# Substitutions in a nanobody designed against a ribonuclease P protein

Target, the ribonuclease P protein component from Effusibacillus: MNSIHRLKDNRDFQKVFQKGKSFANRYLVLYHAPNQLDHYRVGFSVSKKVGNAVVRNRVKRYLREAVRAEGPDPSLPVDFVIIARPSSAGLDFDGFRKNLVHLLMKTGYIKKESRVNK

Starting nanobody: QVQLVETGGGLVQPGGSLRLSCAASGFNFSDSLMGWARQVPGKGLEWVSYILFDGTTYYQDSVKGRFTISRDNAKSTVYLQMNSLKPEDTAVYYCATHYLPGEEGPPHQSWGQGTQVTVSS

Modelled complex:
């Protein structure tokens, strides 16, 4: 599974926010809730304080690439919403990747394999 | 000392409009998810609308096209503009937040005291 399934439906976002769990670090918030599919889906939201449309689109691209590189098992039946906080405005790709890994580990969706966070 | 204070409720005729306001304090408002829920008589609590810190909005199907959520980060206030009101919109409306920790942890949830909206002829 080389492509990311996107969470796009208004009702699916609402379910994650209403019924899901969440965890934040300084830069990102990860909301997560079970789904009834055979794969995970990911939605993205980027604070307007991160920057203009060009900057926010770059941040979304970095997050999509970070999920491709570090995401959990493709068969996991979970919907995720990843929120980029205003503090993330200065991060490069490696910064987004490390902070996504941190949240996925803290919520138990991936295992620690290396010293990426250190 | 997180506080959410709703105002703007009242009695209105069917087809009328009201604008609810929720003044927030005690947390970083611009880093919060804000929303409205309502307690309809004889039914449970139901979510009405959310607004994210990027301005993205979500609506329950029964209010979509009639209600508009908005936020003013400079005033730490979230609004619900309610148009074309119907008797079934009668409820206590609660402001709600998922506000973020400064560094690390789960977002915290808090609710206001509620404001009564009554739609009756």

The site included a target helix bearing Asn10, Phe13, Gln14, Phe17 and Gln18, faced mainly by the nanobody's CDR2 and nearby framework. CDR3 lay along target residues 22–26 and reached Val29, Tyr31, Arg85, His102 and Lys106, while CDR1 met Lys49 and Arg85. Numbering is sequential along each chain, rather than following an antibody scheme.

All structures and effects of sequence changes were inferred from computational predictions, and none was measured. Each variant was compared with its parent, the best design up to that point, and replaced it only if better. Substituted residues always belong to the nanobody, and their contact partners to the target.

## 1. Ser30→Tyr/Tyr58→Ala/Pro101→Phe/Glu104→Gln

Ser30 hydrogen-bonded to target Lys49, and Tyr58 rested against Asn10 and Phe13. Pro101 contacted Ala24 and Arg85, while Glu104 lay against Phe23 and His102 and formed a salt bridge with Lys106.

The predicted effect was negative. Tyr30 leaned on Lys49, but Ala58 lost Phe13, Phe101 found no stable partner, and neutral Gln104 gave up the salt bridge. Any of these losses could have contributed.

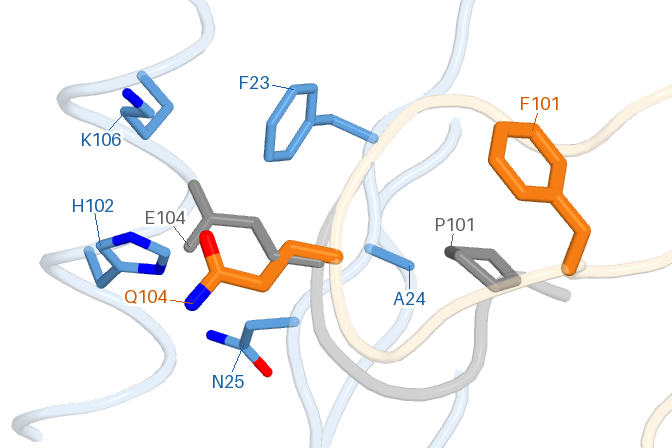
Glu104→Gln and Pro101→Phe near target Ala24, His102 and Lys106, with old side chains gray, new ones orange and target residues blue. In every panel, a dashed line is a polar contact in that particular model; the text counts only contacts that most of the models share.

## 2. Phe53→Gly/Asp54→Ser/Pro106→Ile

Phe53 sat against target Ser47 and Ile83, Asp54 hydrogen-bonded to Ser45, and Pro106 touched Phe23.

The variant was much less likely to bind, by the model, and had no reliable placement. Glycine removed an entire aromatic ring, plausibly leaving a gap beside Ile83.

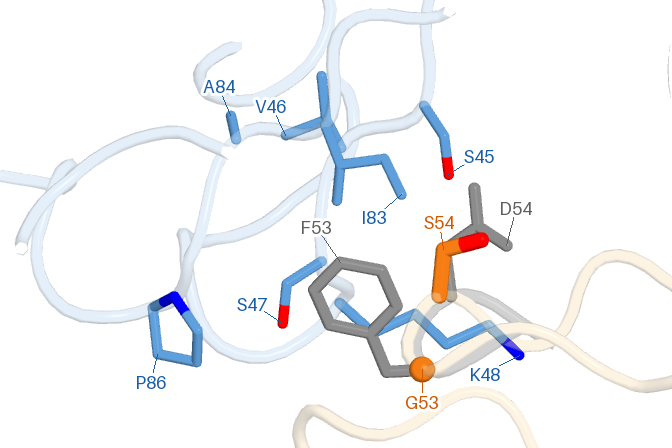
Asp54→Ser and Phe53→Gly, overlaid on the parent's pose, near target Ser45, Ser47 and Ile83.

## 3. Ser30→Arg/Tyr50→Phe/Leu52→Gly/Thr57→Leu

Ser30 hydrogen-bonded to target Lys49, Tyr50 and Leu52 both lay against Phe17, and Thr57 had no regular partner.

The modelled interface improved, and this variant became the parent. Phe50 contacted Gln14 as well as Phe17, and nanobody Phe53 gained Tyr31. Arg30 only grazed Lys49, and neither Gly52 nor Leu57 made a lasting contact. Removing the hydroxyl at 50 and the side chain at 52 may have let the aromatic rings settle closer to the target, although no substitution was isolated.

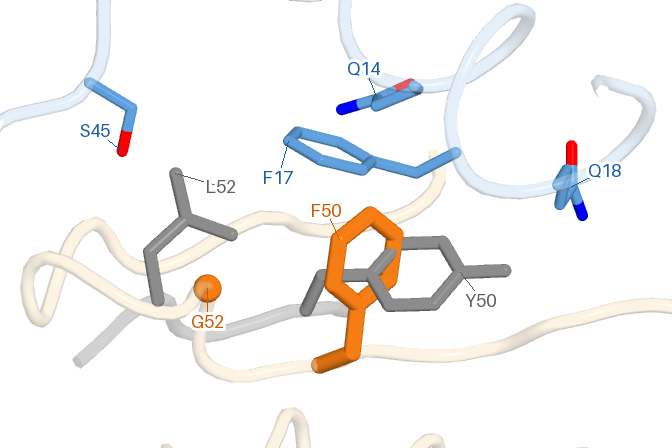
Tyr50→Phe and Leu52→Gly near target Gln14, Phe17 and Gln18.

## 4. Tyr59→Asn/His98→Arg/Gly102→Ala

Tyr59 made a backbone hydrogen bond to target Gln14, and Gly102 brushed Arg85. His98 both packed against Tyr31 and hydrogen-bonded to it.

Much weaker binding was predicted, with no dependable complex. A long, charged arginine may have been unable to reproduce the compact histidine ring's fit against Tyr31.

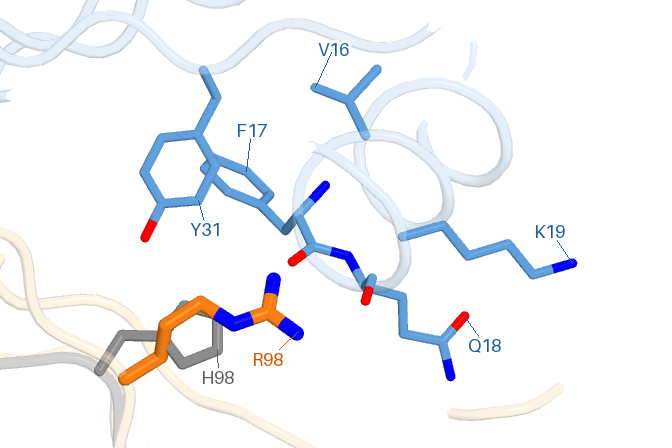
His98→Arg, overlaid on the parent's pose, near target Phe17 and Tyr31.

## 5. Asp31→Gln/His98→Ile/Leu100→Trp

Asp31 formed a salt bridge with target Arg85, His98 engaged Tyr31, and Leu100 lay against Val29 and Arg85.

These substitutions were expected to reduce affinity greatly, and the binding geometry was uncertain. Glutamine lacks the charge, isoleucine's side chain cannot hydrogen-bond, and tryptophan may have crowded the space that leucine filled.

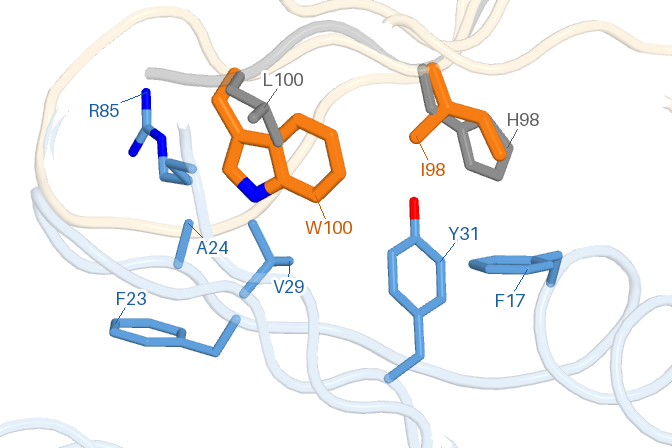
Leu100→Trp and His98→Ile, overlaid on the parent's pose, near target Val29, Tyr31 and Arg85.

## 6. Phe50→Tyr/His98→Asn/Glu104→Ser

Phe50 covered target Gln14 and Phe17, His98 bonded to Tyr31, and Glu104 paired with Lys106.

The modelled interface deteriorated sharply, leaving no trustworthy arrangement. Asparagine can hydrogen-bond but offers no ring for packing, and serine has neither glutamate's reach nor its charge. Either shortcoming could have mattered, as could the restored hydroxyl at 50.

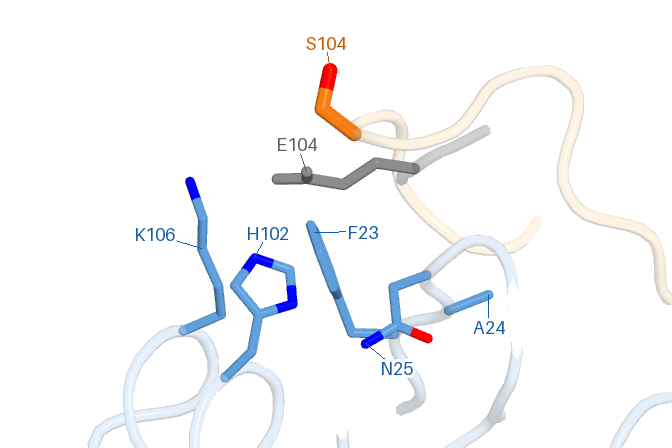
Glu104→Ser, overlaid on the parent's pose, near target Phe23, His102 and Lys106.

## 7. Asp54→Pro/Pro101→Ala/Glu104→Asp/Gly105→His

Asp54 contacted target Ser45 and Val46, and Glu104 reached Lys106. Pro101 touched Ala24 and made a backbone hydrogen bond to Arg85, while Gly105 paired backbone to backbone with Ala24.

The predicted effect was strongly negative, and the nanobody could not be positioned with confidence. Aspartate kept the charge on a shorter side chain, and histidine added bulk where the backbones met, so CDR3 may no longer have fitted.

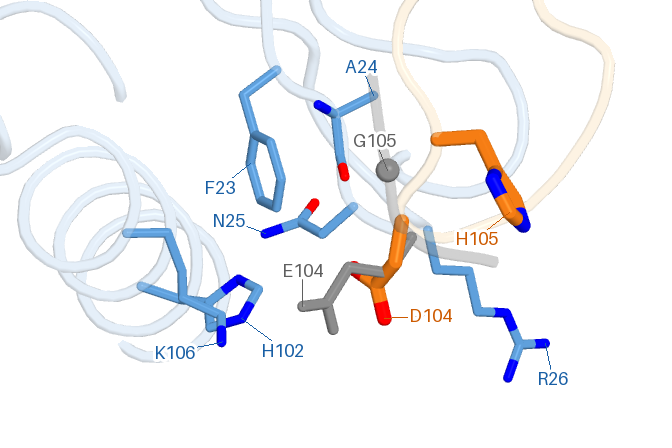
Glu104→Asp and Gly105→His near target Phe23, Ala24 and Lys106.

## 8. Phe50→Tyr/Gly102→Leu/Gly105→Thr

Phe50 rested on target Gln14 and Phe17, Gly102 lightly touched Arg85, and the Gly105 backbone bonded to that of Ala24.

By the model, binding became far less likely, and no clear docking emerged. Glycine permits close approach and unusual backbone angles, which branched threonine may have prevented at 105.

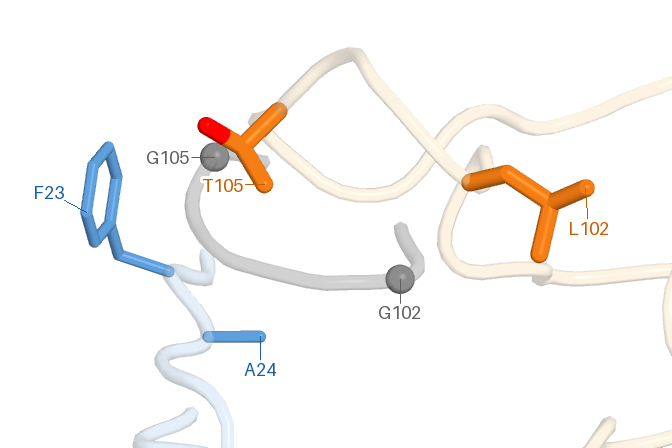
Gly105→Thr and Gly102→Leu, overlaid on the parent's pose, near target Phe23 and Ala24.

## 9. Phe50→Leu/Tyr58→Ser/Pro107→Ile

Phe50 and Tyr58 shared target Gln14 and Phe17, with Tyr58 also covering Asn10 and Phe13. Pro107 lay against Ser22 and Phe23.

The variant was predicted to bind much more weakly. Leu50 kept both partners, and Ile107 reached Val29 and paired with the Ser22 backbone, but Ser58 retained only Gln14. Lost aromatic coverage of the helix was a likely cause.

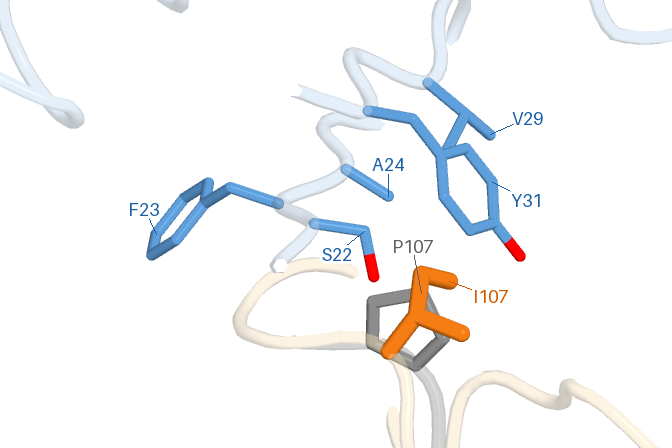
Pro107→Ile near target Ser22, Phe23 and Val29.

## 10. Phe50→Tyr/Glu103→Asp/Pro107→Ile/Gln109→Leu

Phe50 contacted target Gln14 and Phe17, Glu103 paired with the Arg26 backbone, and Pro107 touched Ser22 and Phe23. Gln109 had no consistent partner.

A reduction in affinity was expected. Asp103 preserved the backbone pairing, Ile107 met Ser22, Val29 and Tyr31, and Leu109 remained unengaged. However, Tyr50 lost Gln14, nanobody Tyr58 lost Phe17, and nanobody Glu104 lost His102. Poorer packing on the helices may have outweighed the new contacts.

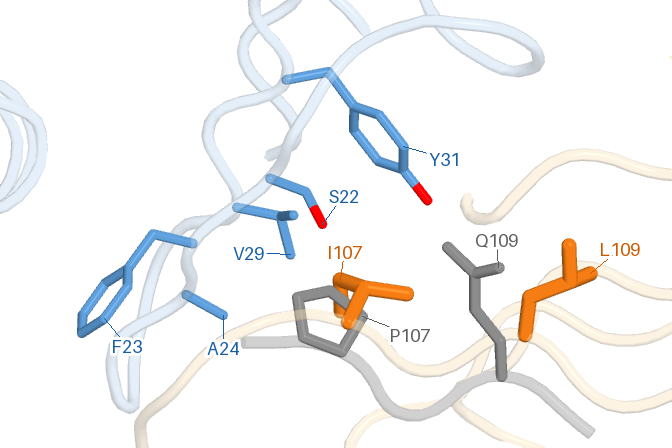
Pro107→Ile and Gln109→Leu near target Ser22, Val29 and Tyr31.

## 11. Arg30→Gly/Pro101→Trp/Pro107→Arg

Arg30 grazed target Lys49, Pro101 contacted Ala24 and Arg85, and Pro107 rested on Ser22 and Phe23.

The model indicated a large loss in the likelihood of binding and gave no reliable complex. Replacing both prolines with bulky residues may have disrupted the shape of CDR3, while arginine would have brought charge near hydrophobic target Val29.

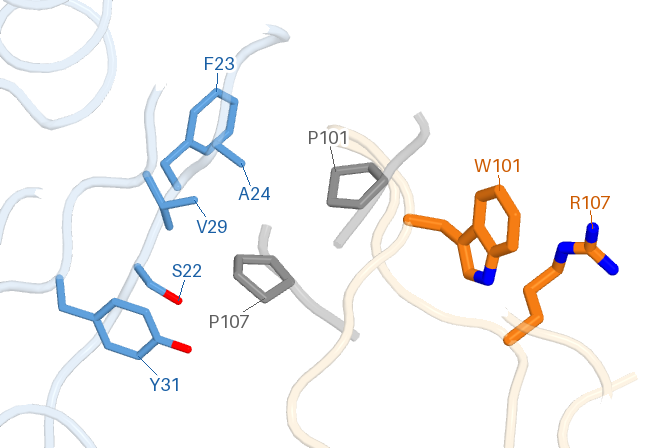
Pro107→Arg and Pro101→Trp, overlaid on the parent's pose, near target Ser22, Ala24 and Val29.

## 12. Tyr59→Pro/Gly102→Ile/Pro107→Ile

Tyr59 made a backbone hydrogen bond to target Gln14, Gly102 brushed Arg85, and Pro107 lay against Ser22 and Phe23.

The variant was predicted to bind more tightly and became the parent. Ile107 packed against Ser22, Val29 and Tyr31, and nanobody Phe50 gained Gln18. Pro59 and Ile102 made only glancing contacts, and nanobody Asp54 loosened from Ser45 and Val46.

Isoleucine's branched hydrocarbon plausibly suited the Val29–Tyr31 patch. It had not sufficed in variants 9 and 10, which also altered Phe50, and its own contribution remained unresolved.

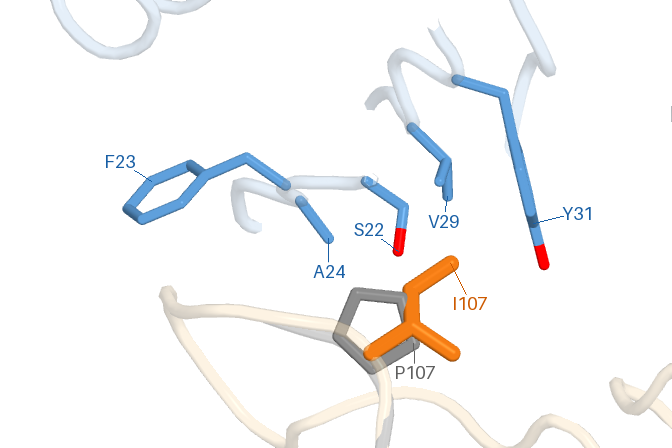
Pro107→Ile near target Ser22, Val29 and Tyr31.

## 13. Phe50→Ala/Tyr58→Gln/Pro101→Val/Gly105→Lys

Phe50 and Tyr58 together covered the target helix from Asn10 to Gln18, while Pro101 and Gly105 both engaged Ala24.

The modelled interface deteriorated severely, with no convincing placement. Removing both rings while adding a long side chain at 105 probably disturbed the helix and strand contacts together.

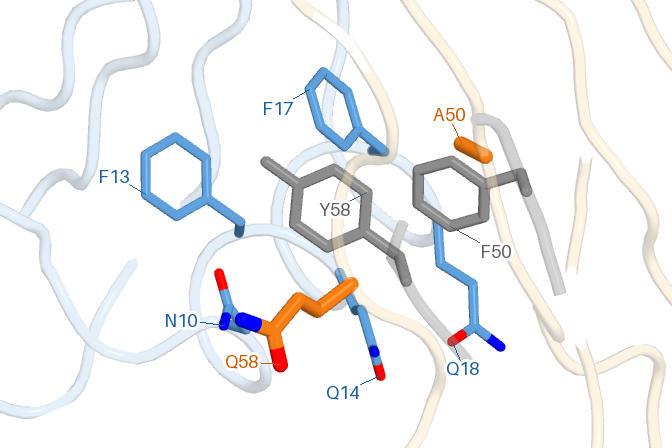
Tyr58→Gln and Phe50→Ala near target Phe13, Gln14 and Phe17.

## 14. Leu33→Tyr/Asp54→Arg/Pro59→Met/Glu104→Asp

Leu33 sat against target Phe17, and Glu104 paired with Lys106. Asp54 skimmed Ser45, Val46 and Lys48, and Pro59 skimmed Gln14.

Predicted affinity fell steeply, and the nanobody's position was uncertain. Possible causes included crowding by Tyr33, repulsion between Arg54 and target Lys48, and the shorter reach of Asp104.

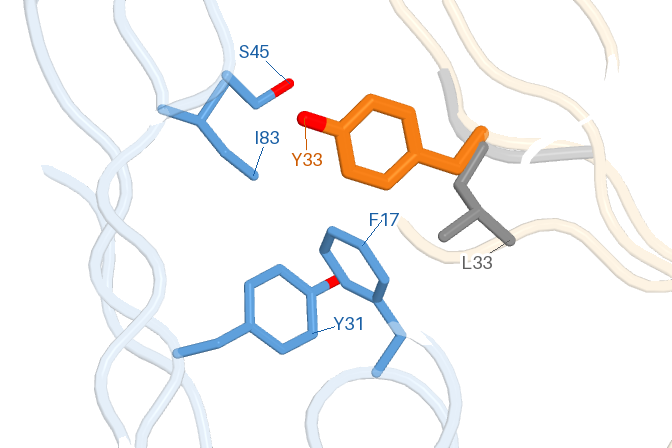
Leu33→Tyr, overlaid on the parent's pose, near target Phe17, Tyr31 and Ile83.

## 15. Asp54→Tyr/Tyr58→Met/Glu103→Asp/Ile107→Glu

Asp54 lay loosely by target Ser45, Tyr58 spanned the helix around Phe13, and Glu103 paired with the Arg26 backbone. Ile107 contacted Ser22, Val29 and Tyr31.

The predicted effect was markedly negative, without a dependable binding mode. Methionine lacks tyrosine's broad, flat face, and glutamate at 107 would have placed a charge against a largely nonpolar patch.

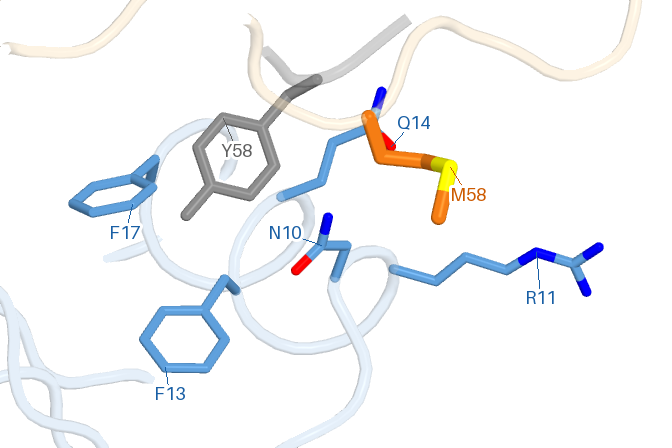
Tyr58→Met, overlaid on the parent's pose, near target Asn10, Phe13 and Phe17.

## 16. Phe50→Thr/Leu100→Asp/Pro101→Tyr

Phe50 lay against target Gln14, Phe17 and Gln18. Leu100 touched Val29 and Arg85, and Pro101 engaged Ala24 and Arg85.

This combination was expected to reduce affinity substantially. Thr50 hydrogen-bonded to Gln14 and Asp100 formed a salt bridge with Arg85, but their predecessors' packing was gone, and Tyr101 had no stable partner. The new polar bonds apparently could not make up for the lost nonpolar contact.

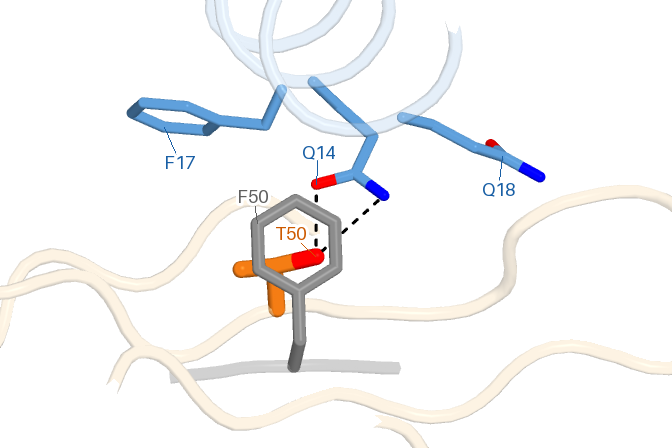
Phe50→Thr near target Gln14, Phe17 and Gln18.

## 17. Leu100→Gln/Glu103→Gln/Glu104→Trp/Gly105→Met

Leu100 contacted target Val29 and Arg85, and Glu104 paired with Lys106. Glu103 and Gly105 bonded to the backbones of Arg26 and Ala24, respectively.

Binding was far less likely, by the model, and no credible complex formed. Removing negative charge near a basic surface and adding bulk along the strand could both have contributed.

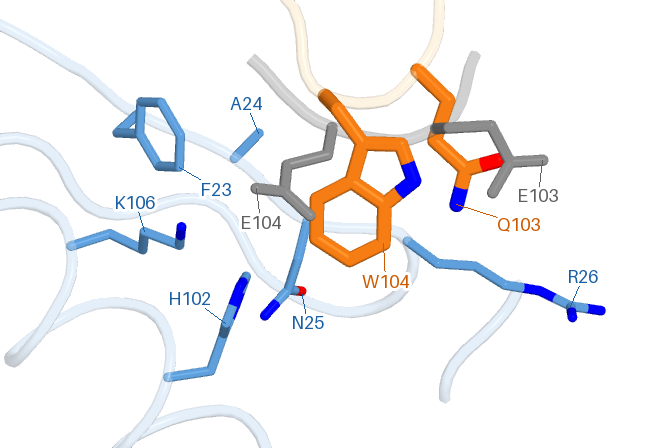
Glu104→Trp and Glu103→Gln near target Arg26, His102 and Lys106.

## 18. Phe50→Lys/Gly55→Leu/Glu103→Gln/Ile107→Leu

Phe50 covered target Gln14, Phe17 and Gln18, while Gly55 had no regular partner. Glu103 paired with the Arg26 backbone, and Ile107 met Ser22, Val29 and Tyr31.

The variant was predicted to bind far more weakly and could not be placed reliably. Charged lysine was probably a poor match for Phe17, so the result said little about the conservative change at 107.

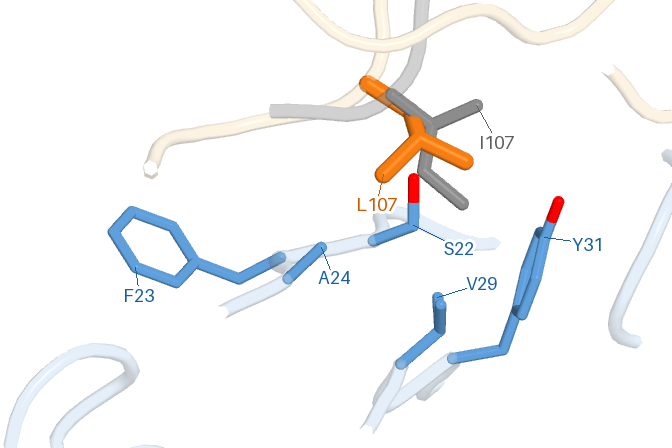
Ile107→Leu near target Ser22, Val29 and Tyr31.

## 19. Asp31→Glu/Phe53→Gly/Tyr58→His/Glu103→Asp

Asp31 touched target Pro86, and Phe53 lay against Phe17, Tyr31 and Ile83. Tyr58 spanned Asn10, Phe13, Gln14 and Phe17, and Glu103 paired with the Arg26 backbone.

The modelled interface deteriorated greatly. Glu31 and Asp103 gained salt bridges with Arg85 and Arg26, respectively, and His58 kept Phe13 and Phe17 but lost Asn10. Gly53 made no lasting contact, suggesting again that extra charge pairs did not compensate for lost packing.

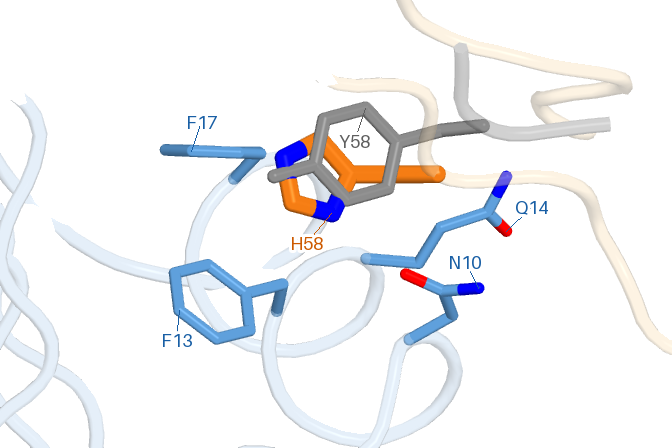
Tyr58→His near target Asn10, Phe13 and Phe17.

## Final design and target preferences

The best design was variant 12: QVQLVETGGGLVQPGGSLRLSCAASGFNFRDSLMGWARQVPGKGLEWVSFIGFDGTLYPQDSVKGRFTISRDNAKSTVYLQMNSLKPEDTAVYYCATHYLPIEEGPIHQSWGQGTQVTVSS

It carried Ser30→Arg/Tyr50→Phe/Leu52→Gly/Thr57→Leu/Tyr59→Pro/Gly102→Ile/Pro107→Ile. Its interface was confidently modelled, and it was predicted to be much more likely to bind than the starting nanobody, despite Arg30 lying near like-charged target Lys49.

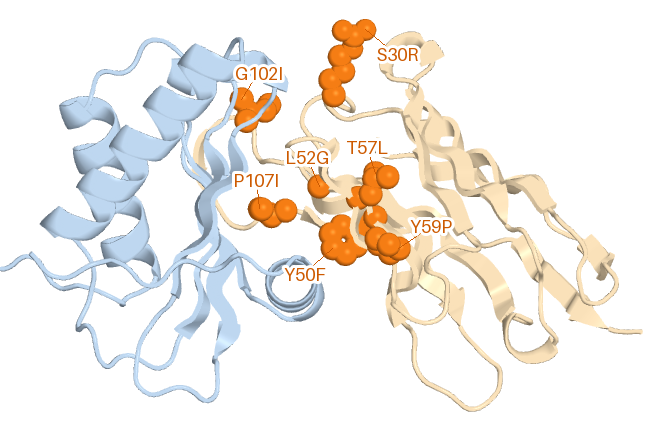
The final complex, with the target pale blue, the nanobody pale orange and side chains differing from the start shown as orange spheres.

Because substitutions always came in groups, preferences at single positions remained inferences. The predictions favored nonpolar and aromatic packing around target Phe17, supplied by nanobody Leu33, Phe50, Phe53 and Tyr58. In CDR3 they favored His98 for packing and hydrogen bonding with target Tyr31, and aliphatic Leu100 and Ile107 against Val29. They also favored keeping Pro101 and Gly105 beside target Ala24, the backbone pairing of residue 103 with Arg26, and full-length, negatively charged Glu104 for Lys106.

The predictions disfavored variants that removed the aromatic rings, replaced His98, added a side chain at 105, shortened or neutralized Glu104, or traded hydrophobic packing for new salt bridges.